# Review of a minibinder against a YceI-like domain

The target is a lipid/polyisoprenoid-binding YceI-like domain-containing protein from Chitinophagaceae. The binder, a helical protein of 68 residues, covers a surface made mostly of strands, where nonpolar side chains lie among polar and positively charged ones. All structures and binding outcomes here are computed predictions, with no measurements behind them.

Target sequence: MKKIILCLLIIPVSYTLKAQKFFTRNGEVSFYSKAPAETIQAENKQVLAIIDVSTKQVAFNLLTKGFLFQKQLMQDHFNEEVIESDKYPKASFTGKITDAVDLTKAGKYHVHITGQLTMHGVAKPVTTEADIEVASGELKATSSFKVAYEDYKITMPSLLKNNVAKTIAISVNIDCKPMNK

Starting binder: MEELIEYMKERIEGLSPEEAYEELEDFIEEFIENLFSDVPIFPLFPGITKDDFFDFTHAMYDYLDELE

Computed backbone of the complex, before any changes:
Amino acid sequence: MKKIILCLLIIPVSYTLKAQKFFTRNGEVSFYSKAPAETIQAENKQVLAIIDVSTKQVAFNLLTKGFLFQKQLMQDHFNEEVIESDKYPKASFTGKITDAVDLTKAGKYHVHITGQLTMHGVAKPVTTEADIEVASGELKATSSFKVAYEDYKITMPSLLKNNVAKTIAISVNIDCKPMNK
Amino acid sequence: MEELIEYMKERIEGLSPEEAYEELEDFIEEFIENLFSDVPIFPLFPGITKDDFFDFTHAMYDYLDELE
């Protein structure tokens, strides 16, 4: 009886392409170790970070010479004797967000990330928690975790070895923008 | 690596600083998808590894930052 409704429900599928990858070249990684005489800490603000919200893959890469200390002598010591930056110039992480969350939608998420941290020429598994805030023009992520520096074959110089905690606290703070497209 | 860096330097030659940064970001975006896959990150430069991609990116940003 009703033939007039041959008018197709043309559902306009207007896909606004959403960025699936977020990038920064100014990611922040800091580390901190408490020592009796003073806190040993450094910050690198030149970290490359890539986060794919559709696949939940993450990658971070930094040059170890990018870590800045308040005291130049400690910075030289770090680069020459601790991390050996000339021999092992990079630290990197490659991993995945393991939670069953939909990161393509704006929101705040608390997630688990599992991957491989490579530094000092040694790759080790790391699992950490992160807080991720996704918005249309921005992805912010923060994470904190600890590493045992001996697991990375790092030998503390005799000057520091009795005063540096065996675990080093690492903080990550990134503010990524969508890749163009 | 040196070939890729020279290619990119030629590509951005004569651009304003803002345009040069945009051109670099457009270039790396084309290949970031390959970072997490089994294909070469730069098909035209098949000797370039995924780790070399990060070295290239660091080197190019350093180059552009020094030109300012």
């Amino acid at each position: 009886m009703k033939k007039i409704i041959l008018c197709l429900l043309i559902i306009p599928v207007s896909y606004t392409l959403k960025a699936q990858k977020f990038f920064t070249r100014n990611g922040e990684v800091s580390f901190y170790s408490k020592a009796p005489a003073e806190t040993i800490q450094a910050e690198n603000k030149q970290v490359l970070a890539i986060i794919d919200v559709s696949t939940k893959q993450v990658a971070f890469n930094l040059l170890t010479k990018g870590f800045l200390f308040q005291k130049q002598l400690m910075q030289d010591h770090f680069n020459e004797e601790v991390i050996e930056s000339d021999k092992y110039p990079k630290a990197s992480f490659t991993g995945k967000i393991t939670d069953a969350v939909d990161l393509t939608k704006a929101g705040k998420y608390h997630v688990h990330i599992t991957g491989q941290l490579t530094m000092h020429g040694v790759a080790k598994p790391v699992t950490t928690e992160a807080d991720i805030e996704v918005a249309s023009g921005e992805l912010k992520a923060t994470s904190s975790f600890k590493v045992a520096y001996e697991d990375y074959k790092i030998t503390m110089p005799s000057l520091l070895k009795n005063n540096v905690a065996k675990t080093i606290a690492i903080s990550v703070n990134i503010d990524c923008k969508p890749m163009n497209k | 690596m040196e070939e890729l860096i020279e290619y990119m330097k030629e590509r951005i030659e004569g651009l304003s600083p803002e345009e040069a940064y945009e051109e670099l970001e457009d270039f790396i975006e084309e290949f970031i998808e390959n970072l997490f896959s089994d294909v070469p990150i730069f098909p035209l430069f098949p000797g370039i590894t995924k780790d070399d991609f990060f070295d290239f990116t660091h080197a190019m940003y350093d180059y552009l930052d020094e030109l300012e």

The binder approaches through helix 2, helix 3 and the loop between them. Every substitution is in the binder, and each mutant is compared with the running best, initially the starting design.

1. I28E puts a carboxylate in helix 2, where the isoleucine only grazes target M179. The mutant is predicted to bind far worse and has no reliable docked position. So light a contact hardly explains the loss; the charge may be poorly tolerated near target F23 and M179, or may disturb the binder's own packing.

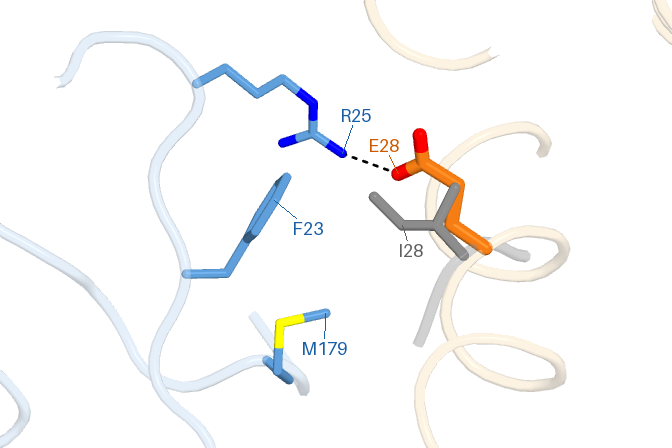
I28E near target F23, R25 and M179, with the old side chain in gray, the new one in orange and target residues in blue. These views use one predicted model apiece and draw its polar contacts as dashes; the description keeps to bonds found in a majority of the models.

2. I5V shortens a helix 1 residue that has no lasting contact with the target. Predicted affinity is essentially unchanged, and the substitution is not kept. The valine also stays off the interface, and although binder H58 picks up target L62, that brings no evident benefit.

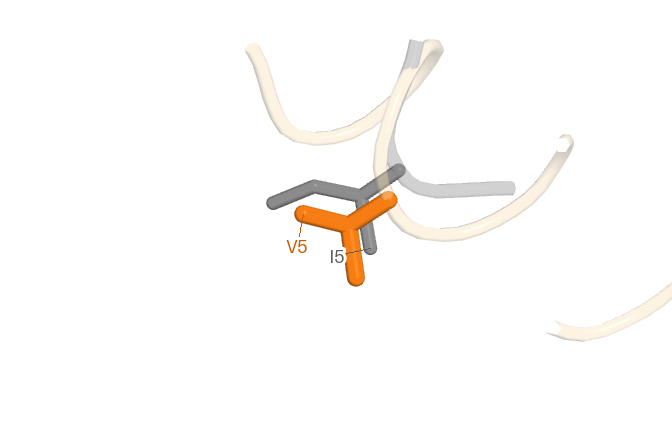
I5V, with no target residue close enough to draw.

3. H58F/D65E alters two residues of helix 3. H58 rests against target L48 and L63 and hydrogen-bonds to N61, while D65 forms a salt bridge with target R25. The pair scores below the running best, and its placement on the target is uncertain. Phenylalanine cannot make the hydrogen bond, and the longer glutamate may fit R25 less well, but either change could be responsible.

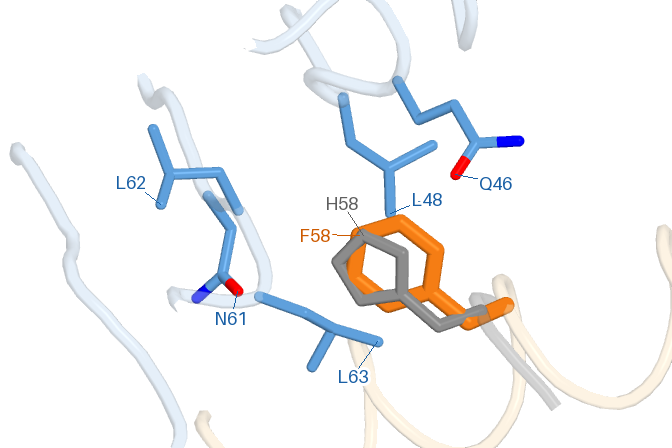
H58F among target Q46, L48, N61, L62 and L63.

4. L35F/F36R changes neighbors in the loop. L35 brushes target I50 and A59, and F36 lies against I50, Q57, V58 and A59. Predicted affinity falls sharply, and no dependable complex emerges. Arginine probably suits this largely nonpolar patch badly, though crowding by the new ring at 35 could also contribute.

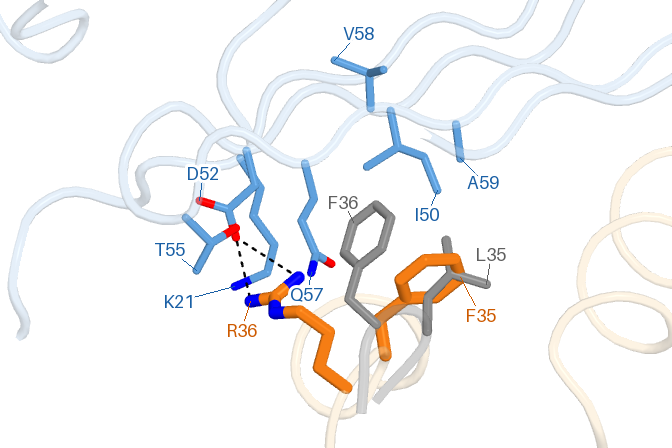
L35F/F36R with target K21, I50, D52, T55, Q57, V58 and A59.

5. D26E lengthens an acidic residue of helix 2 that makes no consistent target contact. The mutant scores level with the running best and is set aside. The glutamate keeps the charge and finds no partner either, which likely explains the indifference.

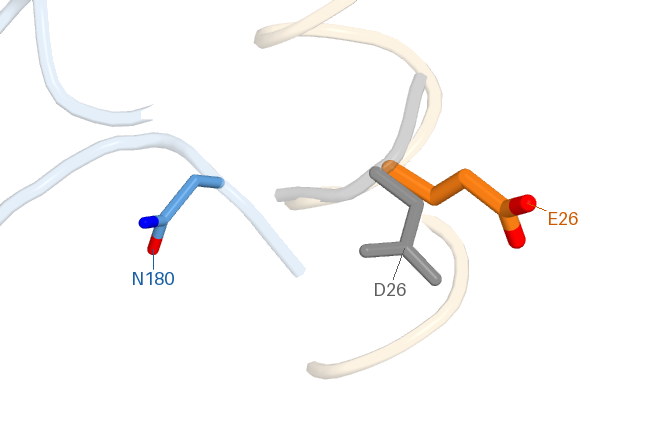
D26E near target N180.

6. F36A/F54R replaces two aromatic rings: F36 on the patch around target I50 and A59, and F54, in helix 3, against target L48, I50 and N61. The mutant is predicted to bind much worse, with no trustworthy binding mode. Stripping one ring and exchanging the other for a charge plausibly removes much of the nonpolar contact, though the two effects cannot be separated.

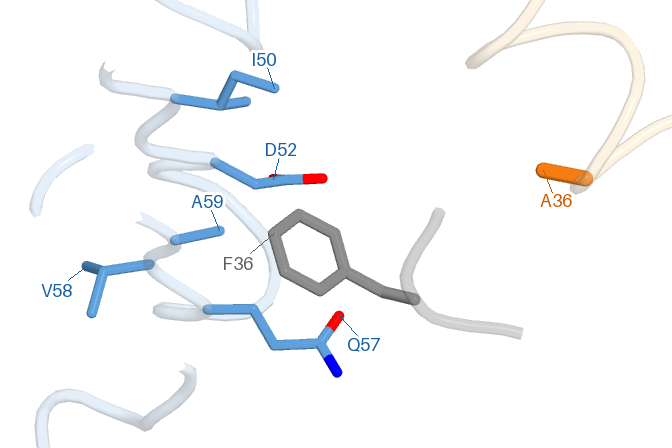
F36A, with the mutant overlaid on the earlier design's pose, beside target I50, D52, Q57, V58 and A59.

7. I32Q/D55N introduces two amides. I32 in helix 2 sits against target K21, I50 and M179, and D55 in helix 3 forms a salt bridge with target K90. This mutant scores far below the running best and cannot be placed with confidence. A polar group in a greasy site and a lost charge pair are both reasonable causes.

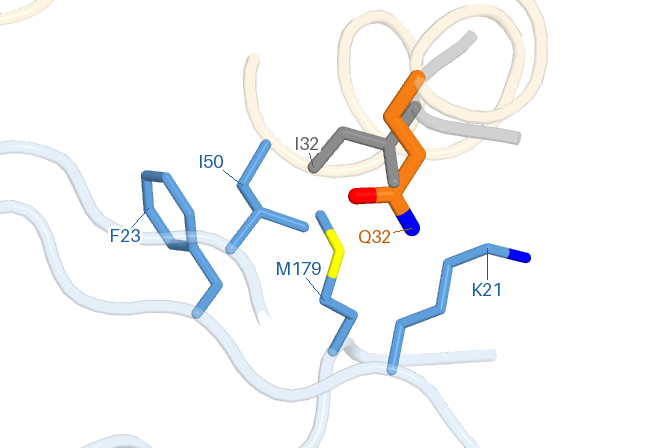
I32Q with target K21, F23, I50 and M179.

8. Y21Q/E33A edits helix 2, where binder Y21 just reaches target R25 and E33 forms a salt bridge with target K21. Predicted affinity holds about steady, and neither substitution is retained. Q21 leaves the interface and A33 only skims K21. Binder H58 gains target L62, and Y61 gains L48 as F54 loses it. The salt bridge seems dispensable, perhaps because water competes well for exposed charges.

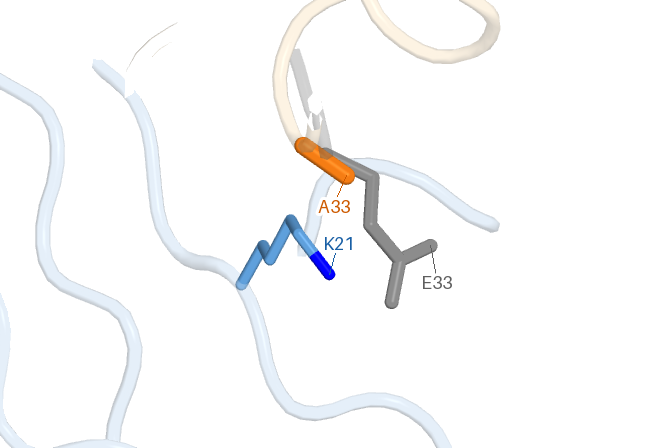
E33A beside target K21.

9. L35M swaps the loop leucine, in slight contact with target I50 and A59, for an unbranched side chain. The mutant is predicted to bind better and becomes the running best. M35 settles against I50, while binder I32 gains target F23, F36 gains D52 and H58 gains L62. Binder E33 no longer presses on K21, nor Y61 on F23. The flexible methionine probably reaches I50 more easily and lets its neighbors reseat.

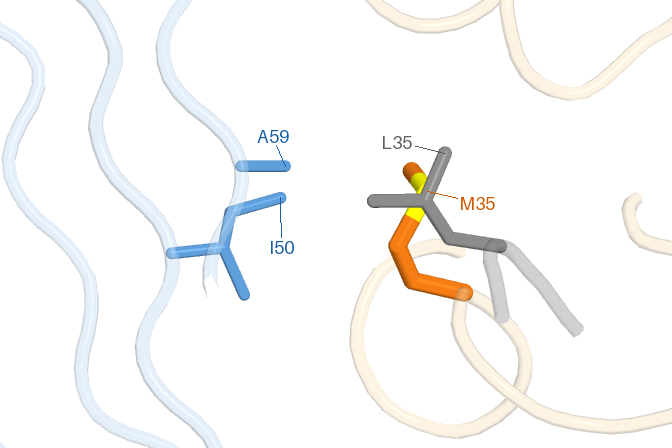
L35M next to target I50 and A59.

10. I5V returns, now alongside M35, at a helix 1 position still clear of the target. Again predicted affinity hardly moves, and I5 stays. The valine makes no stable contact, and the helix appears to tolerate one less methyl group.

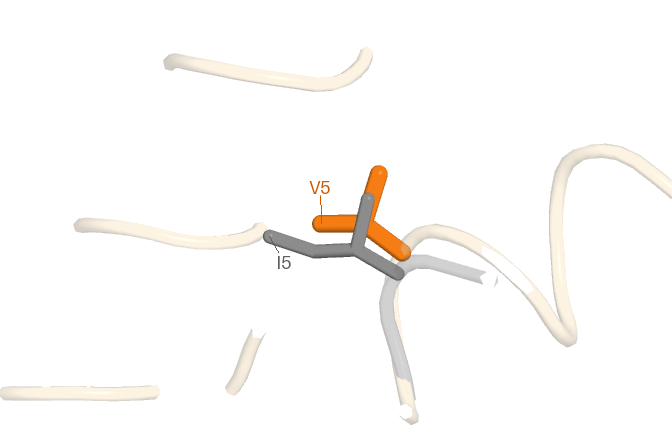
I5V in the M35 design, with no target residue within drawing range.

11. F54I/Y61Q removes two rings from helix 3: F54, against target L48, I50 and N61, and Y61, against target R25. Predicted affinity drops steeply, leaving no well-defined complex. Isoleucine may not fill the space of the phenylalanine, and glutamine offers arginine no aromatic face, but their shares of the loss are unknown.

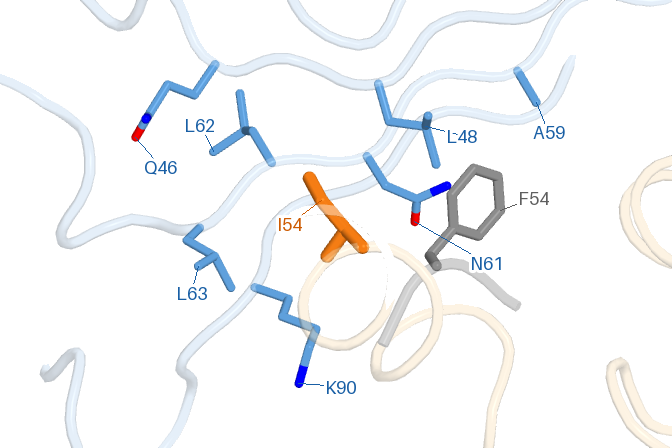
F54I with target Q46, L48, A59, N61, L62, L63 and K90.

12. F54L changes only the residue lying on target L48, I50 and N61, keeping it nonpolar. The mutant is predicted to bind far worse and lacks a credible docked arrangement. This isolates position 54 and suggests that hydrophobicity is not enough: the site seems to need the size and flat shape of the ring.

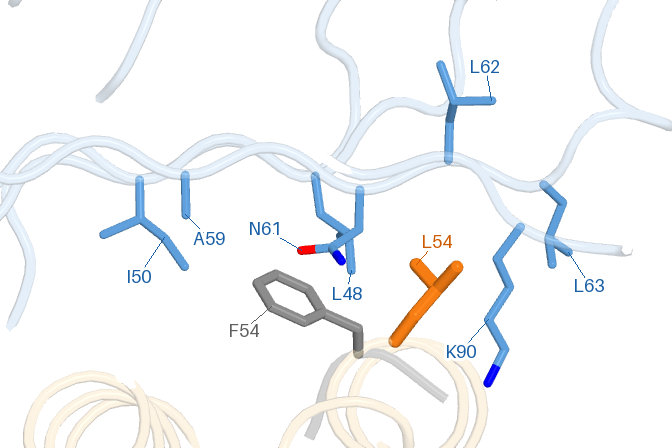
F54L with target L48, I50, A59, N61, L62, L63 and K90.

13. Y61F removes the hydroxyl from the tyrosine resting on target R25. It scores below the running best and is dropped. F61 keeps R25 and adds target F23, but binder I32 loses F23 and H58 loses L62. The hydroxyl may help position the ring beside the arginine, although no hydrogen bond from it to the target is seen.

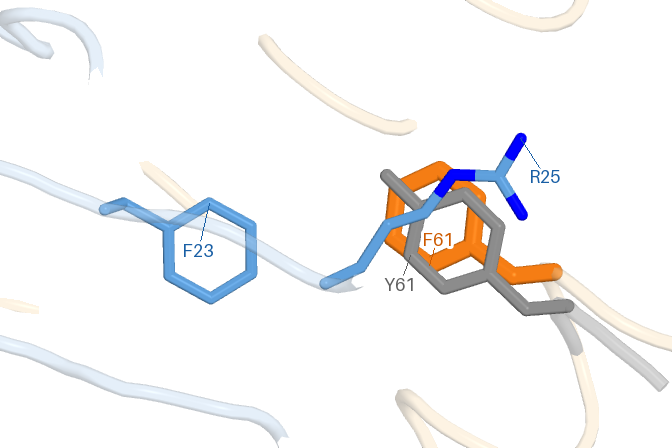
Y61F beside target F23 and R25.

14. F42H/E66S changes a loop residue and one near the end of helix 3, neither in regular contact with the target. Predicted affinity rises greatly, and both substitutions join M35 in the running best. H42 and S66 also stay off the target, so the contacts do not explain the gain. An effect on the binder's own conformation is possible, and neither substitution can be credited alone.

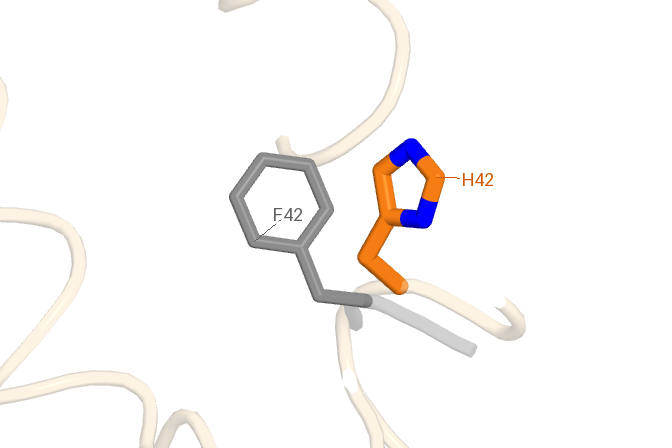
F42H, with no target residue near enough to show.

15. I12V trims another helix 1 isoleucine that lies away from the interface. The mutant is predicted to bind about as well as the running best, which stands. V12 likewise makes no steady target contact, and the change is probably too mild to shift the binding helices.

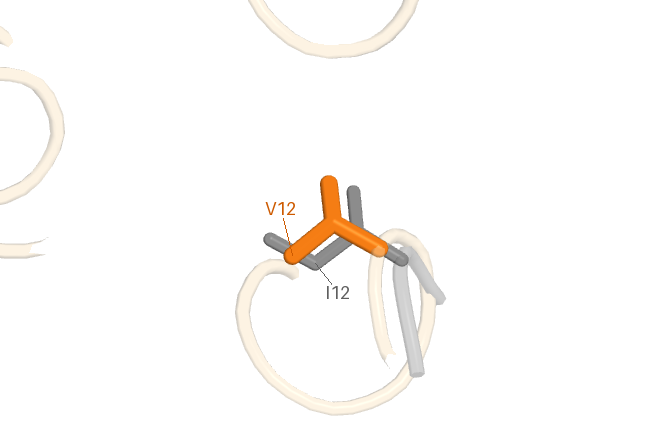
I12V, with no target residue in drawing range.

16. P17I/S37T alters a proline in helix 2 and a serine in the loop, both without persistent target contacts. The pair scores about even with the running best and is not adopted. Neither new side chain engages the target, so the extra bulk presumably has nothing there to act on.

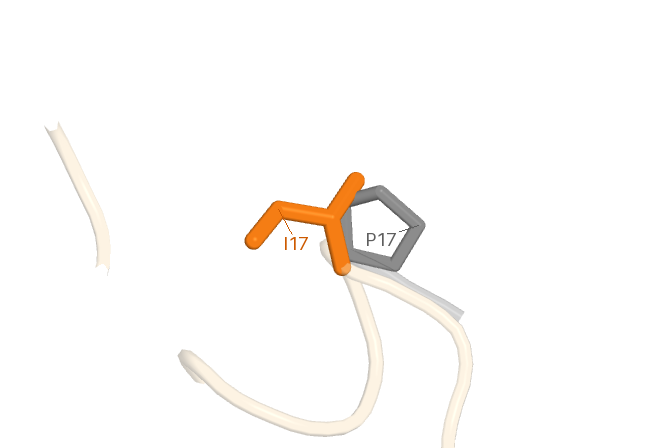
P17I, with no target residue close enough to appear.

17. E25N/F54A combines a change at helix 2 residue E25, which grazes target M179, with removal of the ring on target L48, I50 and N61. The mutant scores far below the running best. N25 loses its contact, and A54 keeps N61 but no longer reaches L48 or I50. Given F54L, the missing ring is the likelier cause, though E25N is not tested alone.

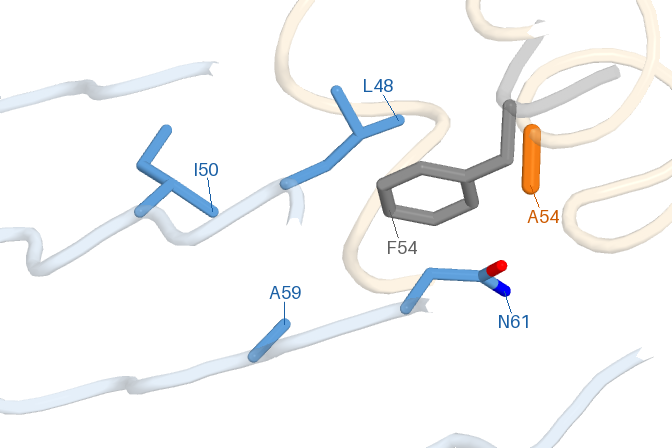
F54A with target L48, I50, A59 and N61.

The best design is mutant 14, which carries L35M/F42H/E66S. It is predicted to bind far better than the starting design, and its interface is modelled with confidence.

Final binder: MEELIEYMKERIEGLSPEEAYEELEDFIEEFIENMFSDVPIHPLFPGITKDDFFDFTHAMYDYLDSLE

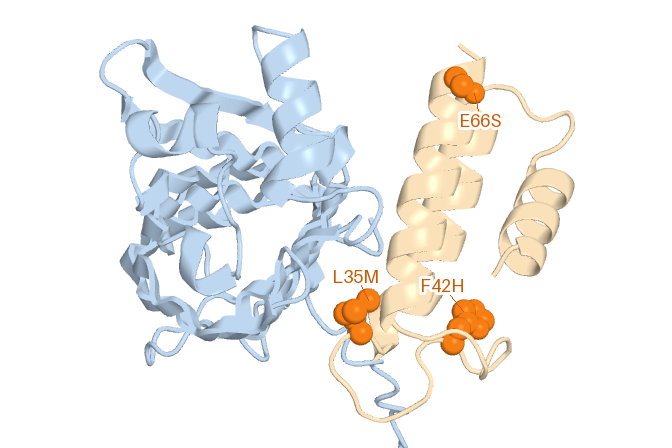
The final complex, with the target in pale blue, the binder in pale orange and side chains that differ from the start as orange spheres.

Against this target, the predictions favor nonpolar coverage of target F23, L48, I50 and A59. The clearest requirement is phenylalanine at binder position 54, where even leucine fares poorly. Methionine is preferred to leucine at 35, against I50, and tyrosine to phenylalanine at 61, against R25. Isoleucine at 28, which meets F23 in the final model, is strongly preferred to glutamate. I32 and F36 also appear to carry the interface, though they were only changed in pairs.

Around that center, the favored design places D51 and D55 against target K90, D65 against R25, and H58 and E29 in hydrogen bonds with N61 and the N180 backbone. None of these was tested singly, and the salt bridge from binder E33 to target K21 appears optional. H42 and S66 are best kept together, although their predicted benefit is unexplained. The predictions argue against shrinking the ring at 54 or putting charged and polar groups on the nonpolar patch, and they show little to gain from conservative changes in helix 1.